The starting design is an antibody Fv set against a largely helical site on a DUF4351 domain-containing protein from Nostocales.

Target: MQESVIYQDILQKGQEQGKQQEAFSLCMSLLSERFGQMDESIYQNVQVLKTEQLEALCRALLRMSEIDDLVIWLEQNTSS

Starting design: VH: QVQLQQSGPELVRPGVSVKISCKGSGYTSRHDNLHWVKQSHAKSLEWIGVFYRLTGAINYNQKFKGRATMTVDKSSSTAYMELARLTSEDSAIYYCARQVSNLKKGESKMYWGQGTSVTVSS VL: DIVLTQSPASLAVSLGQRATISCRASESVTFGGNEFLNWFQQKPGQPPKLLISAASNLASGVPARFIGSGSGTDFSLNIHPVEEDDTAMYFCQQTIGATNTFGGGTKLEIK

Computed backbone of the complex, before any changes:
């Protein structure tokens, strides 16, 4: 019973990491298509976003035209 | 001009913790990332983790996760890295490094602290 | 983790000649046309100093005789001509992975 709970926790964490990685990969593909070059700092700051934030970023991309829009979005949607 | 001042040398026994400070002065930006790096006797460099100022996120090297704790005191512009349950293999020089980025130009600069020597002896 | 293998571990080069340092990654460090591979110099008793970012971009204040090149998994740092001041350790670093890693380092001595 305890082993089953531990196994389910490992599976859930693996599934959540997989979802985040897929969302990150998609989001970076879209960012690269829109803006071309992605510098290291942008890549790193997007890489740490949670799945929900990545999905929100992908939607916000529809309204972005310049790299400055991305920087502003990150500042507004990640600061506490 | 960005300058990083780290706390002084530590000589400790195995099993205790050490907390190293890194105080910044000069230019600061919300896009700064603060890294911690270990340099052992073999001269090898190991990345411990990074604090992302923009997001507030902390990412640890898995090797140090659970033993290293990074914190930031924004009011004093001071970052801390605490390493727990020290062994002789933790004897090293520990650096903080600030990565300052101009996201509009895609440029980054690195500023390093002077290093903090930690010696773990029985 | 992405393993970076530097070679040689050490080299001695005559003043004015060329030094070549290799860095090979266990996985590609390329994304979006960018190479997430940096080079650092570390002189005795000093912290590391950034020389090259993105495989080939010279950092501010670094002489043009430092030339980084490569893509994907294979990278090199060329120093030509070498000067007395180049005696140092040199490290490559990748930043594409969730965990950043460094190469094992290369010691350069000027004869």

Every structure and binding outcome here is computed, not measured. Numbering runs sequentially along each chain, and binder residues are labelled heavy or light.

In the heavy chain, R30 and H31 make polar contacts with target E75, Y52 lies across target Q44, N45 and V48, and L103 rests on target I42 and V71. In the light chain, F31, F36 and I96 gather around target Y43, while N34 hydrogen-bonds to the backbone of target M38.

## Candidate 1: heavy N33M

Flagging heavy N33M: it is predicted to bind more tightly than the starting design. In CDR-H1, the asparagine only grazes target S41, Q44 and N45, whereas methionine settles against S41 and Q44. Heavy Q99 also gains a hydrogen bond to target Q44, though heavy L54 leaves target N45. The longer, flexible side chain probably fills spare room. This becomes the working design.

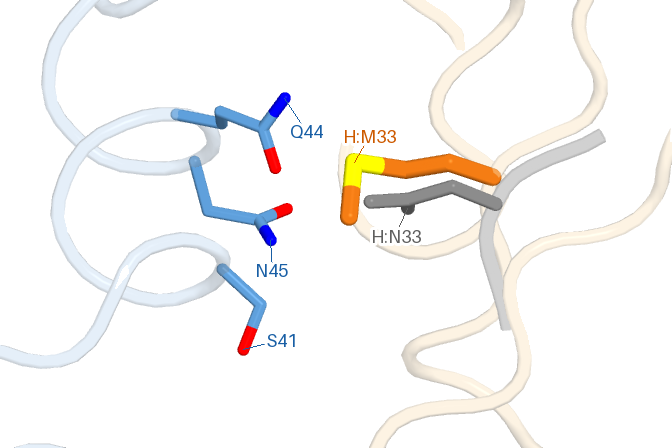
Heavy N33M beside target S41, Q44 and N45, with the old side chain gray, the new one orange and target residues blue. In every panel, a dashed line is a polar contact in that particular model; the text counts only contacts that most of the models share.

## Candidate 2: heavy M33P

The predicted consequence of heavy M33P is greatly weakened binding. Methionine lies against target S41 and Q44, but the proline variant cannot be placed reliably, so its contacts are unknown. Proline has little reach and restricts the backbone, and either could be responsible. Methionine stays.

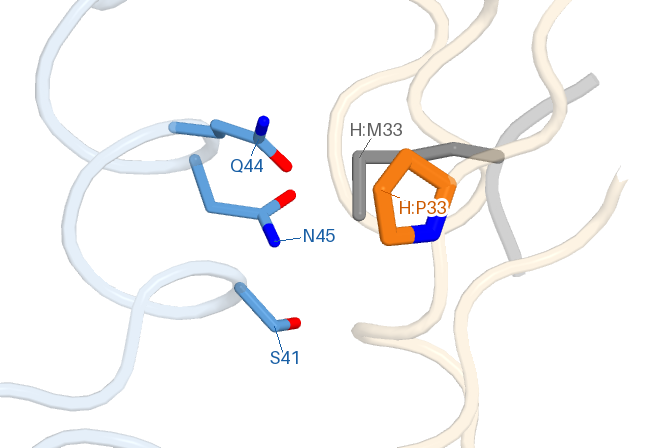
Heavy M33P with target S41, Q44 and N45.

## Candidate 3: light G32H

With light G32H, the modelled association with the target seems to hold. This CDR-L1 glycine brushes target S32 and Q37, while histidine lays its ring against target S29 and S32. The added contact brings no clear benefit, perhaps because it costs the loop some of glycine's freedom. The working design is unchanged.

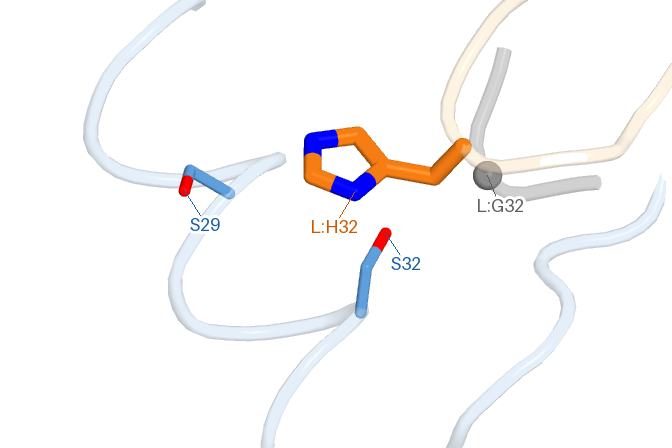
Light G32H with target S29 and S32.

## Candidate 4: light N34D

For light N34D, the model expects binding to fall. The CDR-L1 asparagine hydrogen-bonds to target Q37 and the backbone of M38; aspartate still touches Q37 but loses that bonding. Although similar in shape, it lacks the amide's hydrogen-bond donor and brings negative charge near acidic target D39, a plausible double penalty. Asparagine is retained.

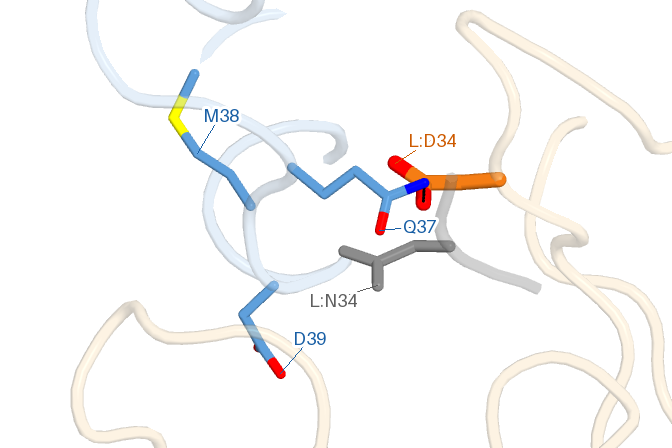
Light N34D with target Q37, M38 and D39.

## Candidate 5: light F31I

Flagging light F31I: predicted binding is looser than in the working design. In CDR-L1, phenylalanine spans target M28, S32 and Y43, of which isoleucine keeps only M28. Contacts shift elsewhere too: heavy H31 gains some, while light N34 loses its bond to the target M38 backbone. A compact, branched side chain apparently cannot cover the same surface as a broad ring, and phenylalanine stays.

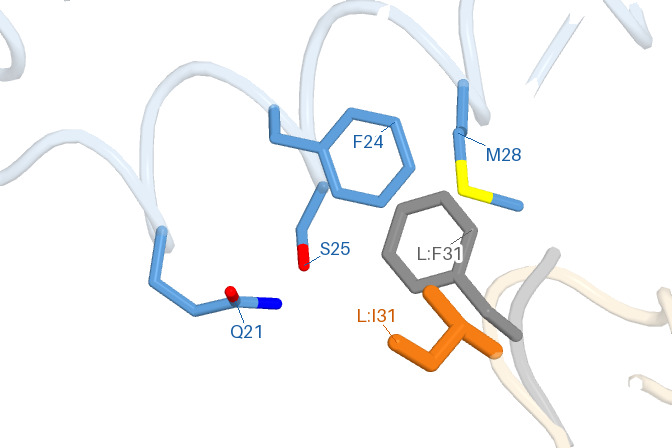
Light F31I with target Q21, F24, S25 and M28, the old binder overlaid on the new pose.

## Candidate 6: heavy K104R

The computed consequence of heavy K104R is strengthened binding. This CDR-H3 lysine rests against target D68 and V71. Arginine preserves that packing and adds salt bridges to target D68 and E75. Since both side chains are positive, the gain probably comes from geometry: arginine reaches farther, and its flat guanidinium group pairs well with carboxylates. The mutation joins the working design.

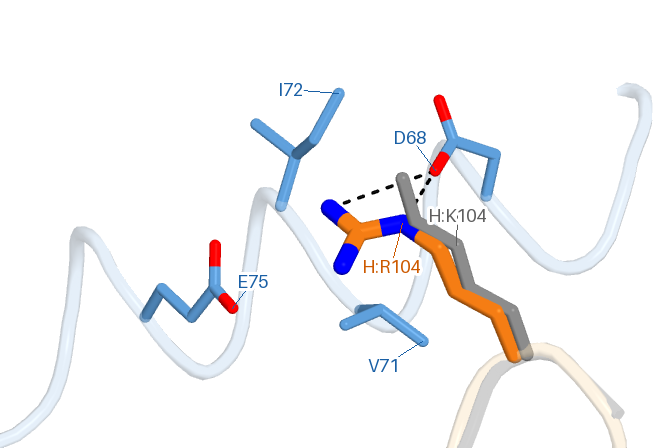
Heavy K104R with target D68, V71, I72 and E75.

## Candidate 7: heavy R104I

With heavy R104I, the predicted association deteriorates. Isoleucine still sits against target D68 and V71, but it cannot form arginine's salt bridges to D68 and E75. Because the packing partners are unchanged, the comparison suggests that charge pairing is an important part of this position's contribution. Arginine remains.

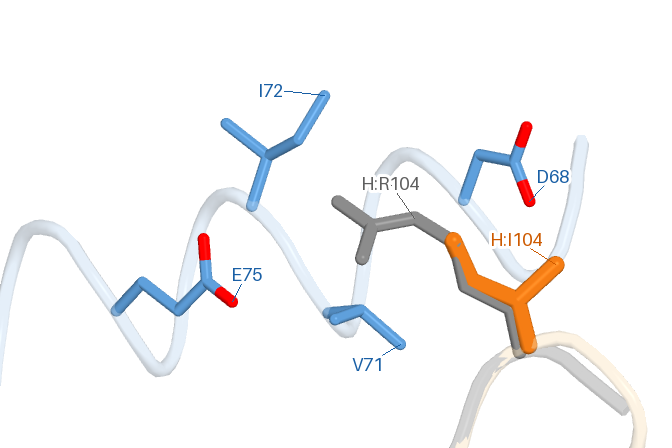
Heavy R104I with target D68, V71, I72 and E75.

## Candidate 8: heavy Y52N

For heavy Y52N, the model expects binding to fall sharply. The CDR-H2 tyrosine covers target Q44, N45 and V48, whereas asparagine scarcely reaches N45. Neighbouring contacts rearrange, with heavy H31 trading its hydrogen bond to target E75 for packing, and heavy L54 leaving target L74. The ring seems both to cover the helix and to steady the surrounding interface, so tyrosine is kept.

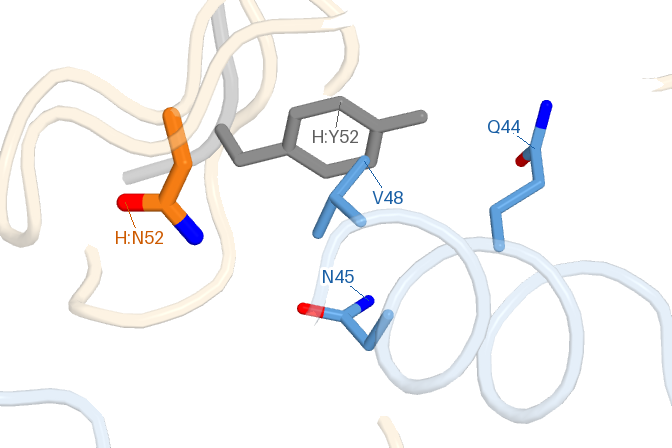
Heavy Y52N with target Q44, N45 and V48.

## Candidate 9: heavy G56V

Flagging heavy G56V: its predicted binding is probably indistinguishable from the working design's. The CDR-H2 glycine only skims target S80, and valine finds no lasting partner, although heavy T55 picks up target V48. A hydrophobic side chain presumably offers little when it has nothing to lie against. The mutation is not adopted.

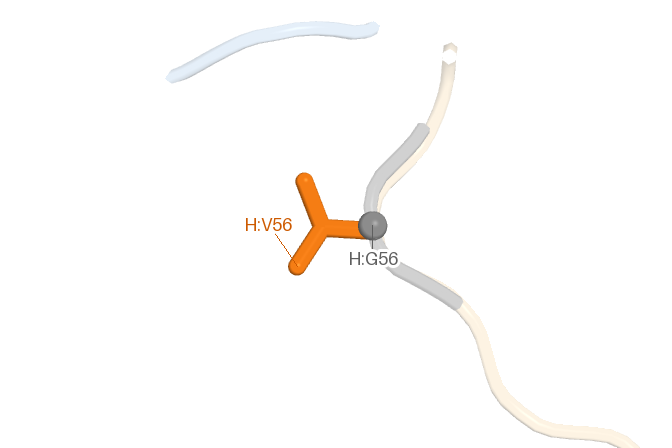
Heavy G56V, with no target residue close enough to be drawn.

## Candidate 10: heavy S101D/light N34R

The predicted consequence of heavy S101D/light N34R is much weaker binding. In CDR-H3, serine has only slight contact with target S41; aspartate packs and hydrogen-bonds there, but sits close to the like charge of target D39. The light-chain arginine lies against target Q37 and D39 and loses asparagine's bond to the M38 backbone. Elsewhere, heavy H31 loses its hydrogen bond to target E75.

Charge repulsion and the lost backbone bond are both plausible causes, but the mutations arrive together and cannot be separated. Neither is carried forward.

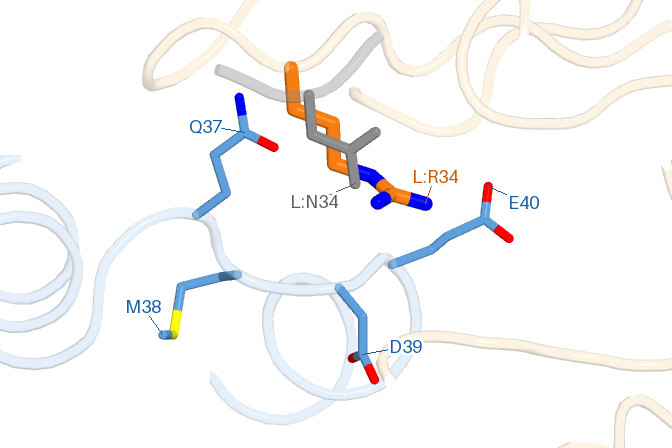
Light N34R with target Q37, M38, D39 and E40.

## Candidate 11: heavy L103V/light A98R

With heavy L103V/light A98R, the modelled association improves. In CDR-H3, valine keeps leucine's contacts with target I42 and V71 but gives up S41. In CDR-L3, alanine hardly meets target Q47, whereas arginine packs against it and hydrogen-bonds to its backbone and to target Q20. Heavy R30 and L54 gain contacts with target T78, while heavy R104 loses its salt bridge to target E75.

The new arginine's reach is an appealing explanation, but neither mutation is tested alone, so the credit belongs to the pair. Both enter the working design.

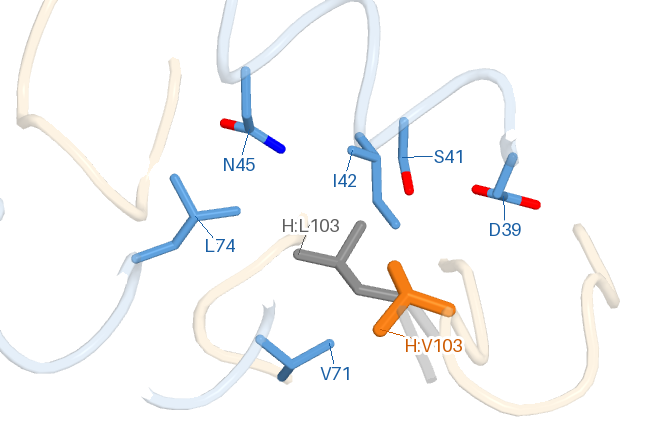
Heavy L103V with target D39, S41, I42, N45, V71 and L74.

## Candidate 12: heavy R30K

For heavy R30K, the model expects binding to hold. The CDR-H1 arginine hydrogen-bonds to target T78 and the backbone of E75. Lysine merely rests against E75, and heavy L54 also lets go of T78. The contacts do not explain why these losses cost so little. With no gain predicted, arginine stays.

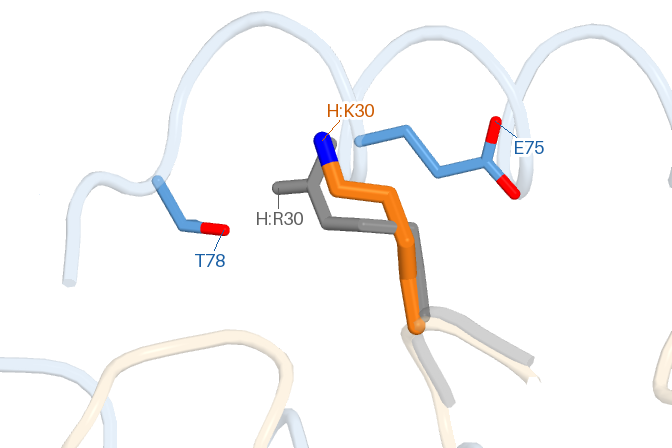
Heavy R30K with target E75 and T78.

## Candidate 13: heavy R104F

Flagging heavy R104F: it is predicted to be far looser than the working design. Arginine packs against target D68 and V71 and forms a salt bridge with D68. Phenylalanine lies against target I67 and D68, losing both V71 and the charge pairing. Heavy R30 and H31 also lose hydrogen bonds to target E75, although R30 gains a salt bridge there.

As with isoleucine, removing the charge probably hurts, and the bulky ring may further unsettle the neighbouring loop. Arginine is retained.

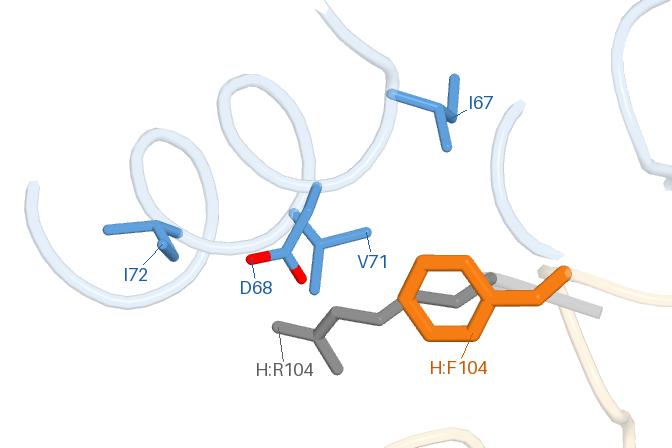
Heavy R104F with target I67, D68, V71 and I72.

## Candidate 14: heavy A57K

The expected consequence of heavy A57K is preserved binding. This CDR-H2 alanine touches target V48; lysine does the same and adds a hydrogen bond to its backbone. That bond may only just repay the cost of ordering a long, flexible side chain. The working design keeps alanine.

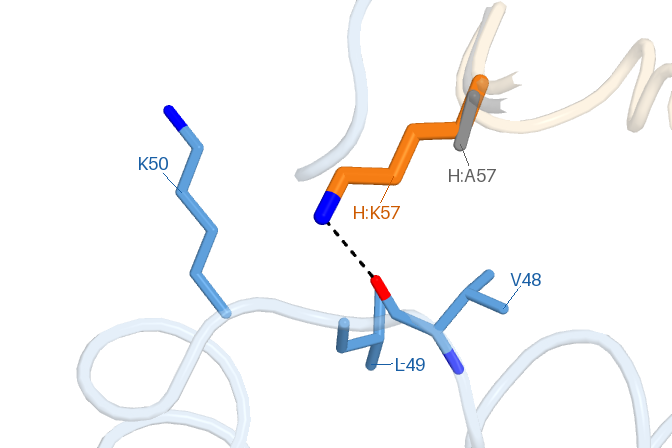
Heavy A57K with target V48, L49 and K50.

## Candidate 15: light T99Q

With light T99Q, the computed association seems to hold. Neither threonine nor glutamine makes persistent contact with the target from this CDR-L3 position, so exchanging one neutral polar side chain for another probably leaves the interface much as it is. Threonine stays.

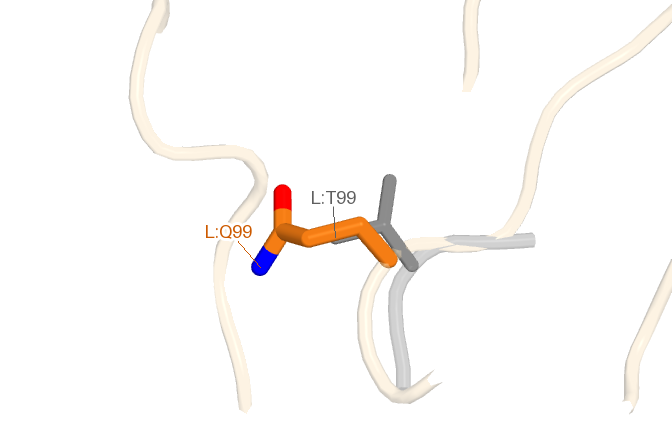
Light T99Q, with no target residue near enough to be drawn.

## The final design

The best design overall is candidate 11, which carries heavy N33M/L103V/K104R and light A98R. It is predicted to bind far better than the starting design, and its interface is modelled with confidence.

Final design: VH: QVQLQQSGPELVRPGVSVKISCKGSGYTSRHDMLHWVKQSHAKSLEWIGVFYRLTGAINYNQKFKGRATMTVDKSSSTAYMELARLTSEDSAIYYCARQVSNVRKGESKMYWGQGTSVTVSS VL: DIVLTQSPASLAVSLGQRATISCRASESVTFGGNEFLNWFQQKPGQPPKLLISAASNLASGVPARFIGSGSGTDFSLNIHPVEEDDTAMYFCQQTIGRTNTFGGGTKLEIK

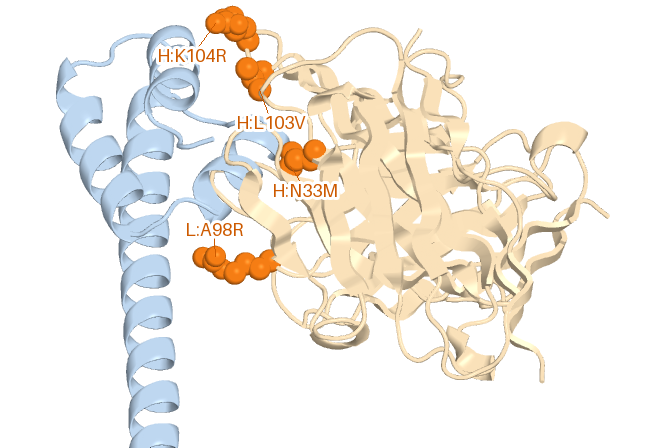
The whole final complex, with the target pale blue, the binder pale orange and side chains that differ from the start as orange spheres.

## What this target wants

The predictions favor broad aromatic side chains at heavy 52, across target Q44, N45 and V48, and at light 31, across target M28, S32 and Y43. At heavy 33 they favor methionine, filling the space beside target S41 and Q44.

The preferred polar contacts are specific. Arginine at heavy 104 pairs with target D68 while resting on V71, and a short neutral amide at light 34 bonds to target Q37 and the M38 backbone. Valine at heavy 103, against target I42 and V71, is favored together with arginine at light 98, reaching target Q20 and Q47. The particular mutations tried at heavy 30, 56 and 57 and light 32 and 99 make little predicted difference.

The predictions argue against shrinking either aromatic, placing proline at heavy 33, or making heavy 104 hydrophobic. They also discourage acidic side chains near target D39, with firmer evidence at light 34 than at heavy 101.